# Shaping a minibinder against an archaeal tetraphosphatase

A phenylalanine on a β-strand offers a binder two things at once: a backbone to pair with and an aromatic ring to cover. Such a residue marks the site on our target, an archaeal bis(5'-nucleosyl)-tetraphosphatase (asymmetrical).

Target sequence: MGREISAAAVVYYEKQFLLLKYELGHWEFVKGHVEEGESPKDTVMRELREETGITEAKLMDGFKETYDYFFKKEGETIYKKVYCFLIRSETEKVELSFEHVDYRWLPFEKAIEKATYKNAKTILRKAKKFLELKTK

Starting minibinder, 79 residues: EHHNITVQIIPRANPSIPEYTEATLIVRVGGVVILELDFNYRSNEELLELIRDVLRFKGVSEKFIEQLQELAREDLASQ

Co-folded model of the target and the binder:
């Protein structure tokens, strides 16, 4: 059984969450495959820069969420795991890569509605809860 | 107990794999969830193959795998 590892970023700016529209029409987080020699944290920071141009951002300590699934690739059964990080952006400015056709900064309820897939909605709920617990 | 074995396949969409379908397999015995696994697949035949492969990897007996496969096939046919 093979394995594939990806990292995804829940990016927020002033109570709004970033979603990207992919060329196939779905709305999702910044996300990419963990490359050889990278940690999932390295991957997510690289993907953030490459997909959005955001470099002034801070990875939030203590947010540790994942999801997984199985699929077939070239006749082999693959276990896929996604590590999800919470990232505070210092800017709302986004410069999309050619792989994405749109973006939105959305407050939580609108982000939940906009996100295409259940895994993203689940992770958004966990991010919201995490941020509420950090508010002092 | 064994007459209370149920298999449910709940379809979902998946943004990570274009042209795939996502589903959650839920297996219950006596109303208790004993397995909950997520799959991404391109056909029902592929889903059934995935289920078999994962159950074999988990060490499930071939007899029980065959039973779960039949229940899964029946559930897919009812959709």
């Amino acid at each position: 059984m093979g394995r594939e590892i990806s990292a995804a970023a829940v990016v927020y700016y002033e109570k709004q969450f970033l979603l990207l529209k992919y060329e196939l029409g779905h709305w999702e987080f910044v996300k990419g495959h963990v490359e050889e020699g990278e940690s999932p944290k390295d991957t997510v920071m690289r993907e953030l820069r490459e997909e959005t141009g955001i470099t002034e951002a801070k990875l939030m300590d203590g947010f540790k969420e994942t999801y997984d699934y199985f699929f077939k690739k070239e006749g082999e059964t693959i276990y896929k795991k996604v590590y999800c990080f919470l990232i505070r952006s210092e800017t709302e400015k986004v410069e999309l890569s050619f792989e994405h056709v749109d973006y939105r900064w959305l407050p939580f309820e609108k982000a939940i509605e906009k996100a295409t897939y259940k895994n993203a909605k689940t992770i958004l709920r966990k991010a919201k809860k995490f941020l509420e617990l950090k508010t002092k | 107990e064994h007459h209370n074995i149920t298999v449910q396949i709940i379809p979902r969409a998946n943004p990570s794999i274009p042209e795939y379908t996502e589903a959650t397999l839920i297996v219950r015995v006596g109303g208790v969830v004993i397995l909950e696994l997520d799959f991404n697949y391109r056909s029902n035949e592929e889903l059934l193959e995935l289920i078999r492969d994962v159950l074999r990897f988990k060490g499930v007996s071939e007899k029980f795998i065959e039973q779960l496969q039949e229940l899964a096939r029946e559930d897919l046919a009812s959709q």

The phenylalanine is target F70. The binder's third strand pairs with its backbone, the first helix lies alongside, and a loop reaches target Y117. Every structure and outcome here is a computed prediction, with no laboratory measurement behind it. Each step compares one binder substitution with the working design, the best variant so far.

## Step 1: L37→F

Binder L37, in the third strand, only grazes target F70. With phenylalanine, predicted binding is essentially unchanged. The new ring does rest against F70, but the added contact seems to matter little, and leucine stays.

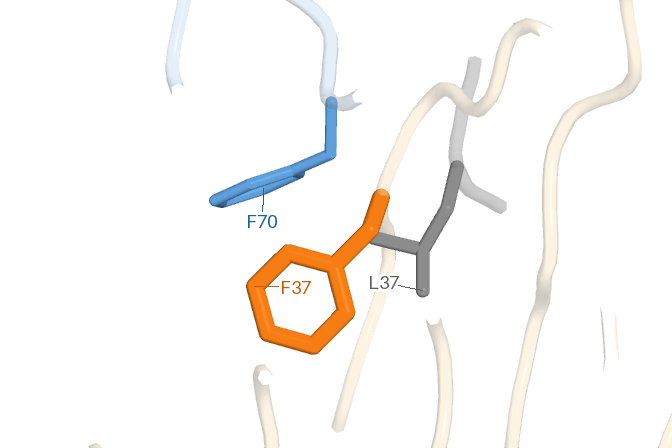
L37→F beside target F70, with the old side chain gray, the new one orange and the target blue. Here and below, any dashes link polar atoms that lie close in one sampled model; a bond that most other predictions lack is treated as absent in the text.

## Step 2: F39→W

Further along that strand, binder F39 packs against target F70. Tryptophan makes predicted binding much weaker. The complex can no longer be modelled reliably, perhaps because the double ring is too large for the space.

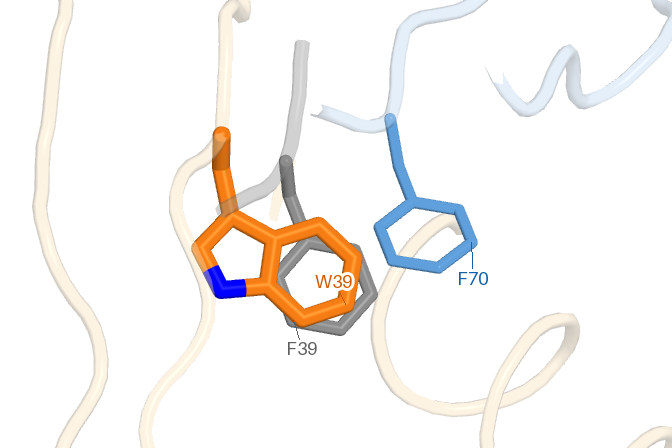
F39→W beside target F70.

## Step 3: D38→M

Between these positions, binder D38 touches target Y69 and hydrogen-bonds with target F70, backbone to backbone. Methionine scores about the same and is not adopted. Both contacts persist, as is plausible for a pairing made through the main chain.

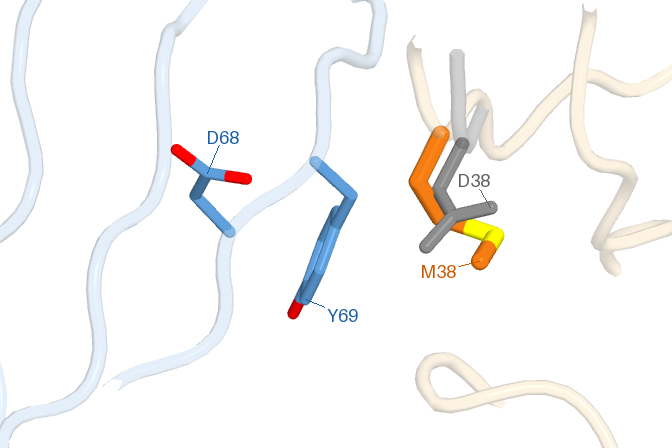
D38→M with target D68 and Y69.

## Step 4: L50→F

In the binder's first helix, L50 lies against target F71, K72 and T77. The phenylalanine variant is far inferior by the score. Its placement is uncertain, and a rigid ring may simply not fit where leucine does.

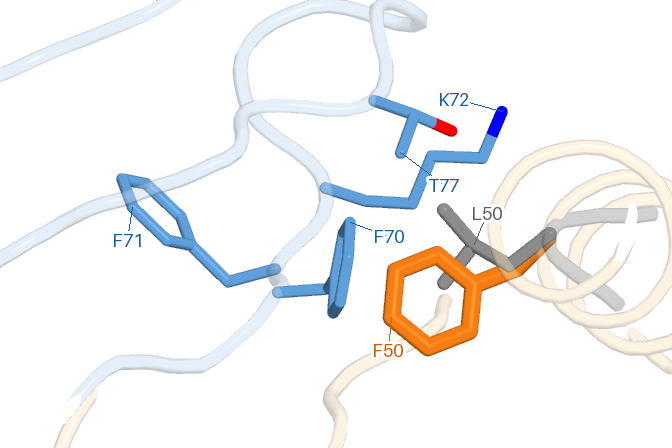
L50→F with target F70, F71, K72 and T77.

## Step 5: L50→Y

Tyrosine now replaces the same leucine beside target F71, K72 and T77. Predicted binding is sharply reduced. No dependable arrangement emerges, suggesting that a hydroxyl does nothing to offset the ring's bulk.

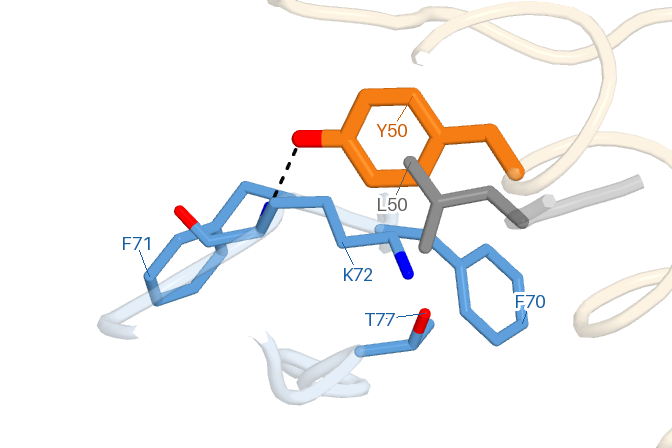
L50→Y with target F70, F71, K72 and T77.

## Step 6: L50→Q

Glutamine puts a flexible, polar side chain where binder L50 meets those target residues. This is expected to hurt badly. There is no trustworthy structure to inspect, but a partly buried amide may lack hydrogen-bond partners.

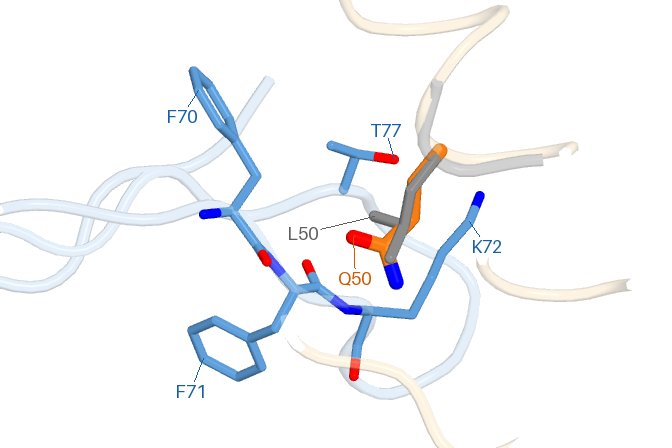
L50→Q laid onto the working design's pose, with target F70, F71, K72 and T77.

## Step 7: F39→H

Binder F39, in contact with target F70, becomes histidine. Predicted binding is far weaker, and the binder's position is left in doubt. Taken with tryptophan, this smaller, polar ring suggests that both the size and the hydrophobicity of phenylalanine matter.

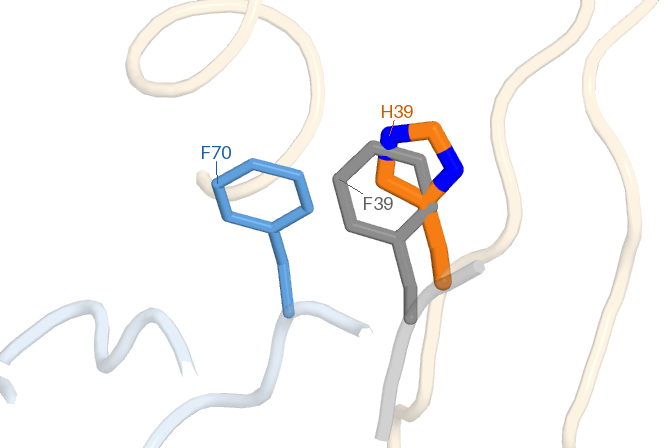
F39→H beside target F70.

## Step 8: D53→L

From the first helix, binder D53 forms a salt bridge with target K72 and both touches and hydrogen-bonds to target T77. Leucine greatly reduces predicted binding and yields no credible complex. It can make neither polar interaction, which probably contributes.

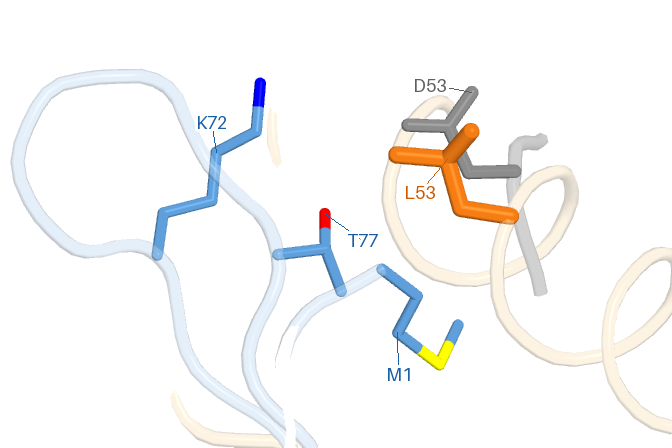
D53→L with target M1, K72 and T77.

## Step 9: L50→E

Glutamate brings a negative charge to where binder L50 touches target F71, K72 and T77. By the score, it is greatly inferior. Its contacts cannot be trusted, but the cost of burying a carboxylate likely outweighs any attraction to K72.

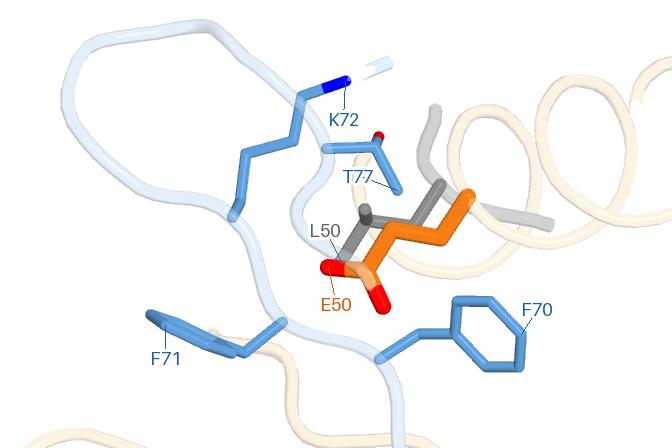
L50→E with target F70, F71, K72 and T77.

## Step 10: V54→H

One helical turn on, binder V54 rests against target F70. Histidine is expected to hurt severely. The binder finds no convincing placement, possibly because the larger, polar ring crowds the target.

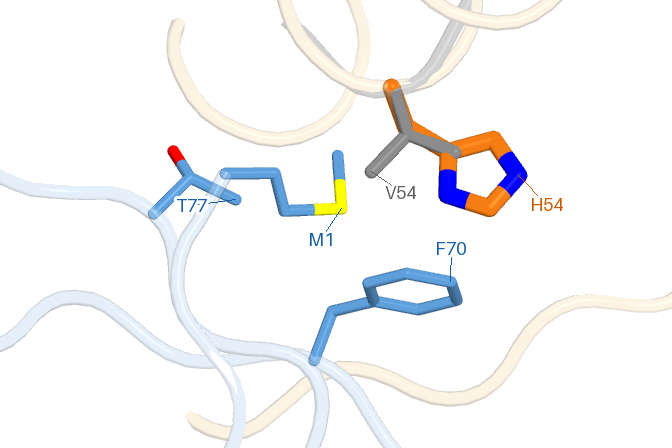
V54→H laid onto the working design's pose, with target M1, F70 and T77.

## Step 11: V54→R

Arginine replaces the same valine next to target F70. Predicted binding is much reduced, and the interface is ill defined. A long, charged chain probably suits this nonpolar spot poorly. The starting sequence remains the working design.

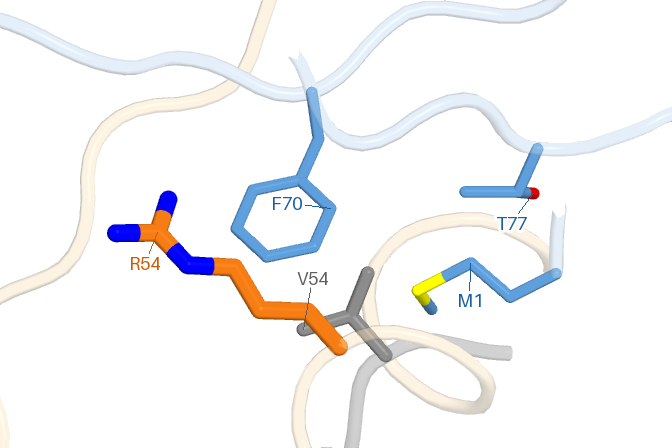
V54→R with target M1, F70 and T77.

## Step 12: V54→A

Alanine trims binder V54, against target F70, to a single methyl group. Predicted binding is much stronger, and this variant becomes the working design.

A54 still touches F70, but the binder shifts. Its N14 gains contact with target T116, its I17 with target L24, and its E22 with target Y117. Meanwhile, binder I17 and Y20 leave target F71, and Y20 loses its hydrogen bond to the backbone of target K72. The smaller side chain probably lets the helix settle more comfortably, with effects across the interface.

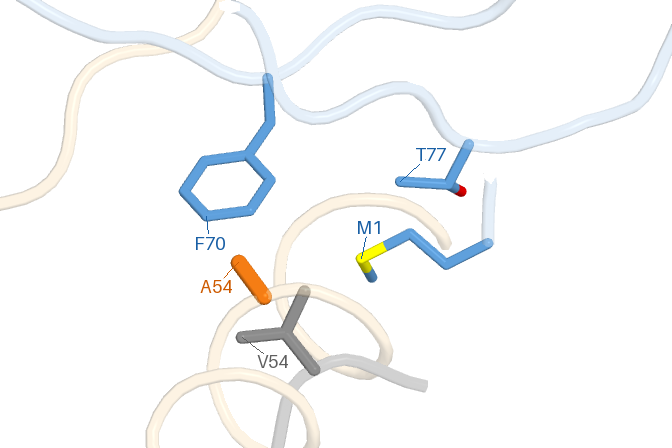
V54→A with target M1, F70 and T77.

## Step 13: N40→I

Binder N40, in the third strand, touches target Y69 and pairs with the backbone of target F70. Isoleucine is superior by the score and is carried forward. It preserves both interactions and also reaches target Y117. A β-branched, hydrophobic residue likely suits both the strand and the neighbouring tyrosine rings.

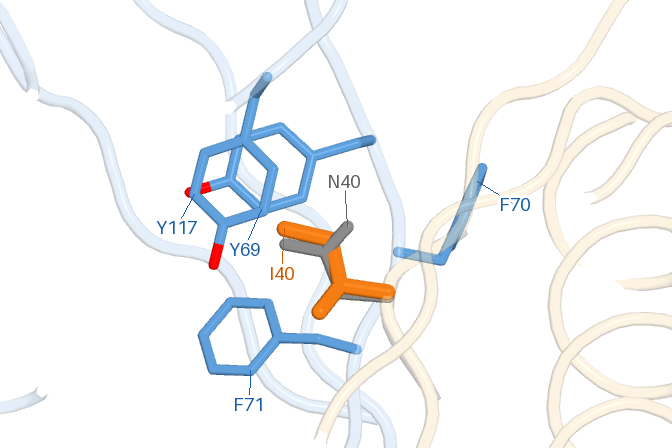
N40→I with target Y69, F70, F71 and Y117.

## Step 14: L50→M

Binder L50 now contacts target F70 as well as F71, K72 and T77. Methionine leaves predicted binding about level, so leucine stays. M50 keeps all but T77, while binder L37 gains contact with target F70 and binder D53 loses its salt bridge to target K72. A flexible, nonpolar chain appears acceptable here.

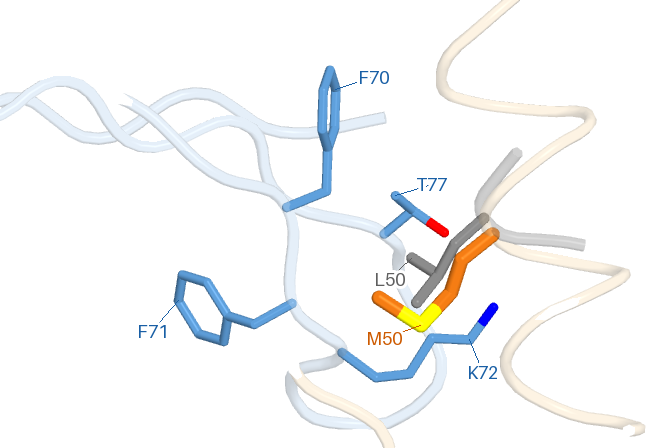
L50→M with target F70, F71, K72 and T77.

## Step 15: V27→I

Binder V27, in the second strand, has no consistent contact with the target. Predicted binding is effectively unchanged with isoleucine. It makes no lasting contact either, which probably explains the result, and valine is retained.

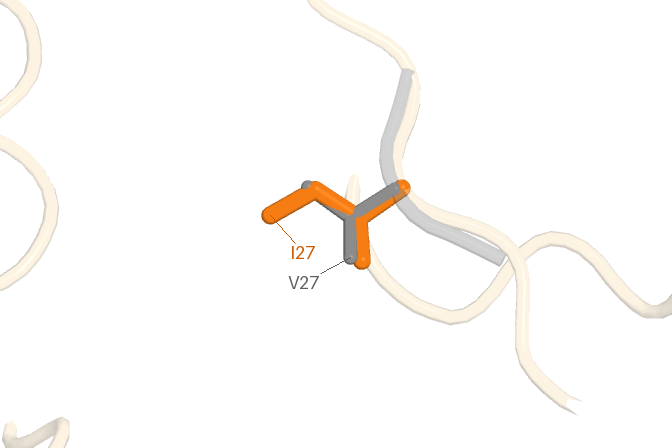
V27→I, with no target residue close enough to draw.

## Step 16: L50→I

Isoleucine moves the branch point of binder L50, which lies against target F70, F71, K72 and T77. The score hardly moves, and the working design stands. I50 gives up T77, binder D38 loses a hydrogen bond to target N119, and binder D53 loses its bridge to target K72. Similar size and hydrophobicity may be enough, although the contacts do not explain why these losses cost so little.

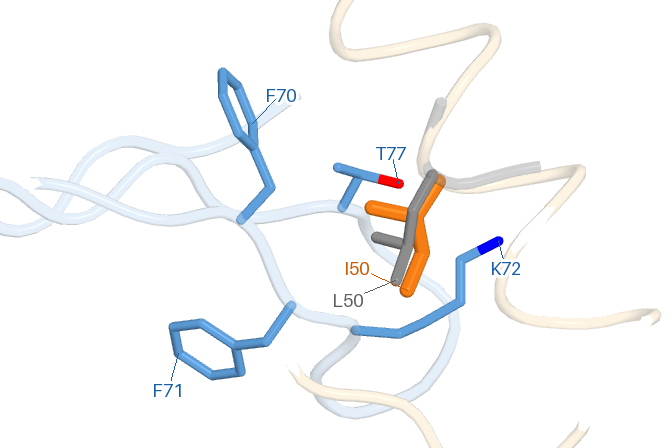
L50→I with target F70, F71, K72 and T77.

## Step 17: N14→L

In the binder's loop, N14 touches target T116. Predicted binding is improved by leucine, which joins the working design. L14 lies against both T116 and Y117 of the target, and binder S16 gains a hydrogen bond to T116. Nonpolar contact with the tyrosine may seat the loop more snugly.

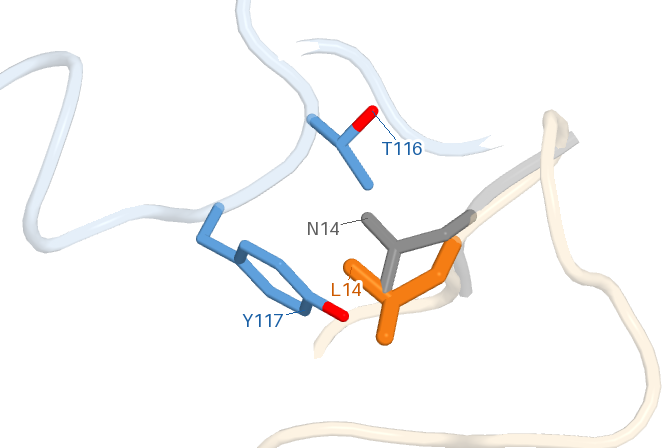
N14→L with target T116 and Y117.

## Step 18: E46→D

Binder E46, in the first helix, leans on target K72. Aspartate is expected neither to help nor to hurt and is set aside. The shorter chain scarcely reaches K72, and binder D53 again loses its salt bridge, suggesting that neither interaction is decisive here.

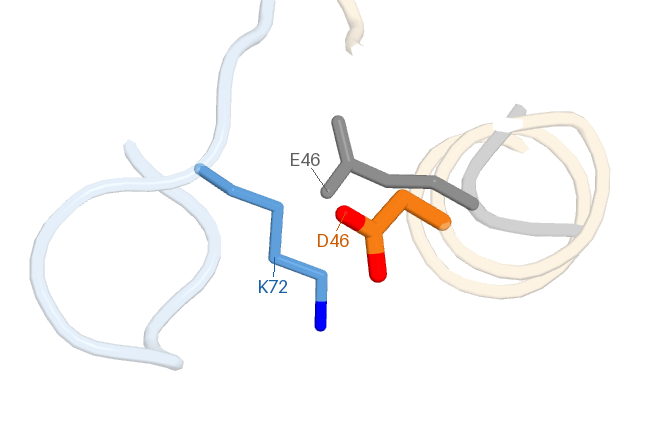
E46→D beside target K72.

## Step 19: T24→D

From the second strand, binder T24 just brushes target K118. With aspartate, predicted binding is much the same, so threonine stays. D24 does form a salt bridge with K118, but the cost of drawing both charges out of water may cancel the benefit.

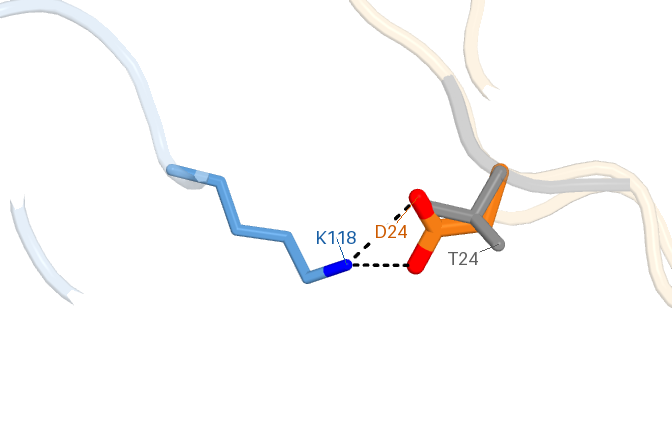
T24→D beside target K118.

## What the target wants from a binder

The best design overall carries V54→A, N40→I and N14→L, and its predicted binding is far stronger than that of the start.

Final sequence: EHHNITVQIIPRALPSIPEYTEATLIVRVGGVVILELDFIYRSNEELLELIRDALRFKGVSEKFIEQLQELAREDLASQ

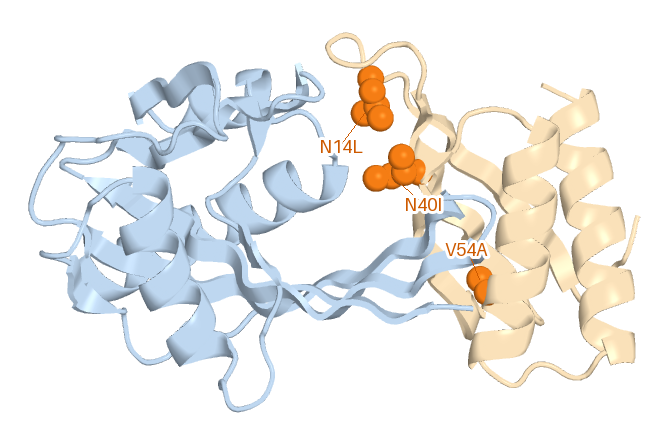
The final complex, with the target pale blue, the binder pale orange and the side chains that differ from the start as orange spheres.

The predictions favor a binder built around target F70. In the confidently modelled final interface, binder positions 38 and 40 pair with its backbone, while binder F39, L50, A54 and F57 pack around it. Position 39 does best with phenylalanine, position 50 with a medium-sized nonpolar chain, and position 54 with a small one such as alanine.

The patch formed by target Y69, T116 and Y117 favors hydrophobic side chains over asparagine at binder positions 40 and 14. Near target K72 and T77, aspartate is preferred to leucine at binder position 53. Its salt bridge can lapse at little predicted cost, so its polarity or its hydrogen bond to T77 may matter more.

The predictions argue against tryptophan or histidine at binder position 39, aromatic or polar residues at 50, and large polar residues at 54, although all were tried only in the starting design. An extra ring at 37 or salt bridge at 24 brings no expected gain: an added contact does not by itself make a better design.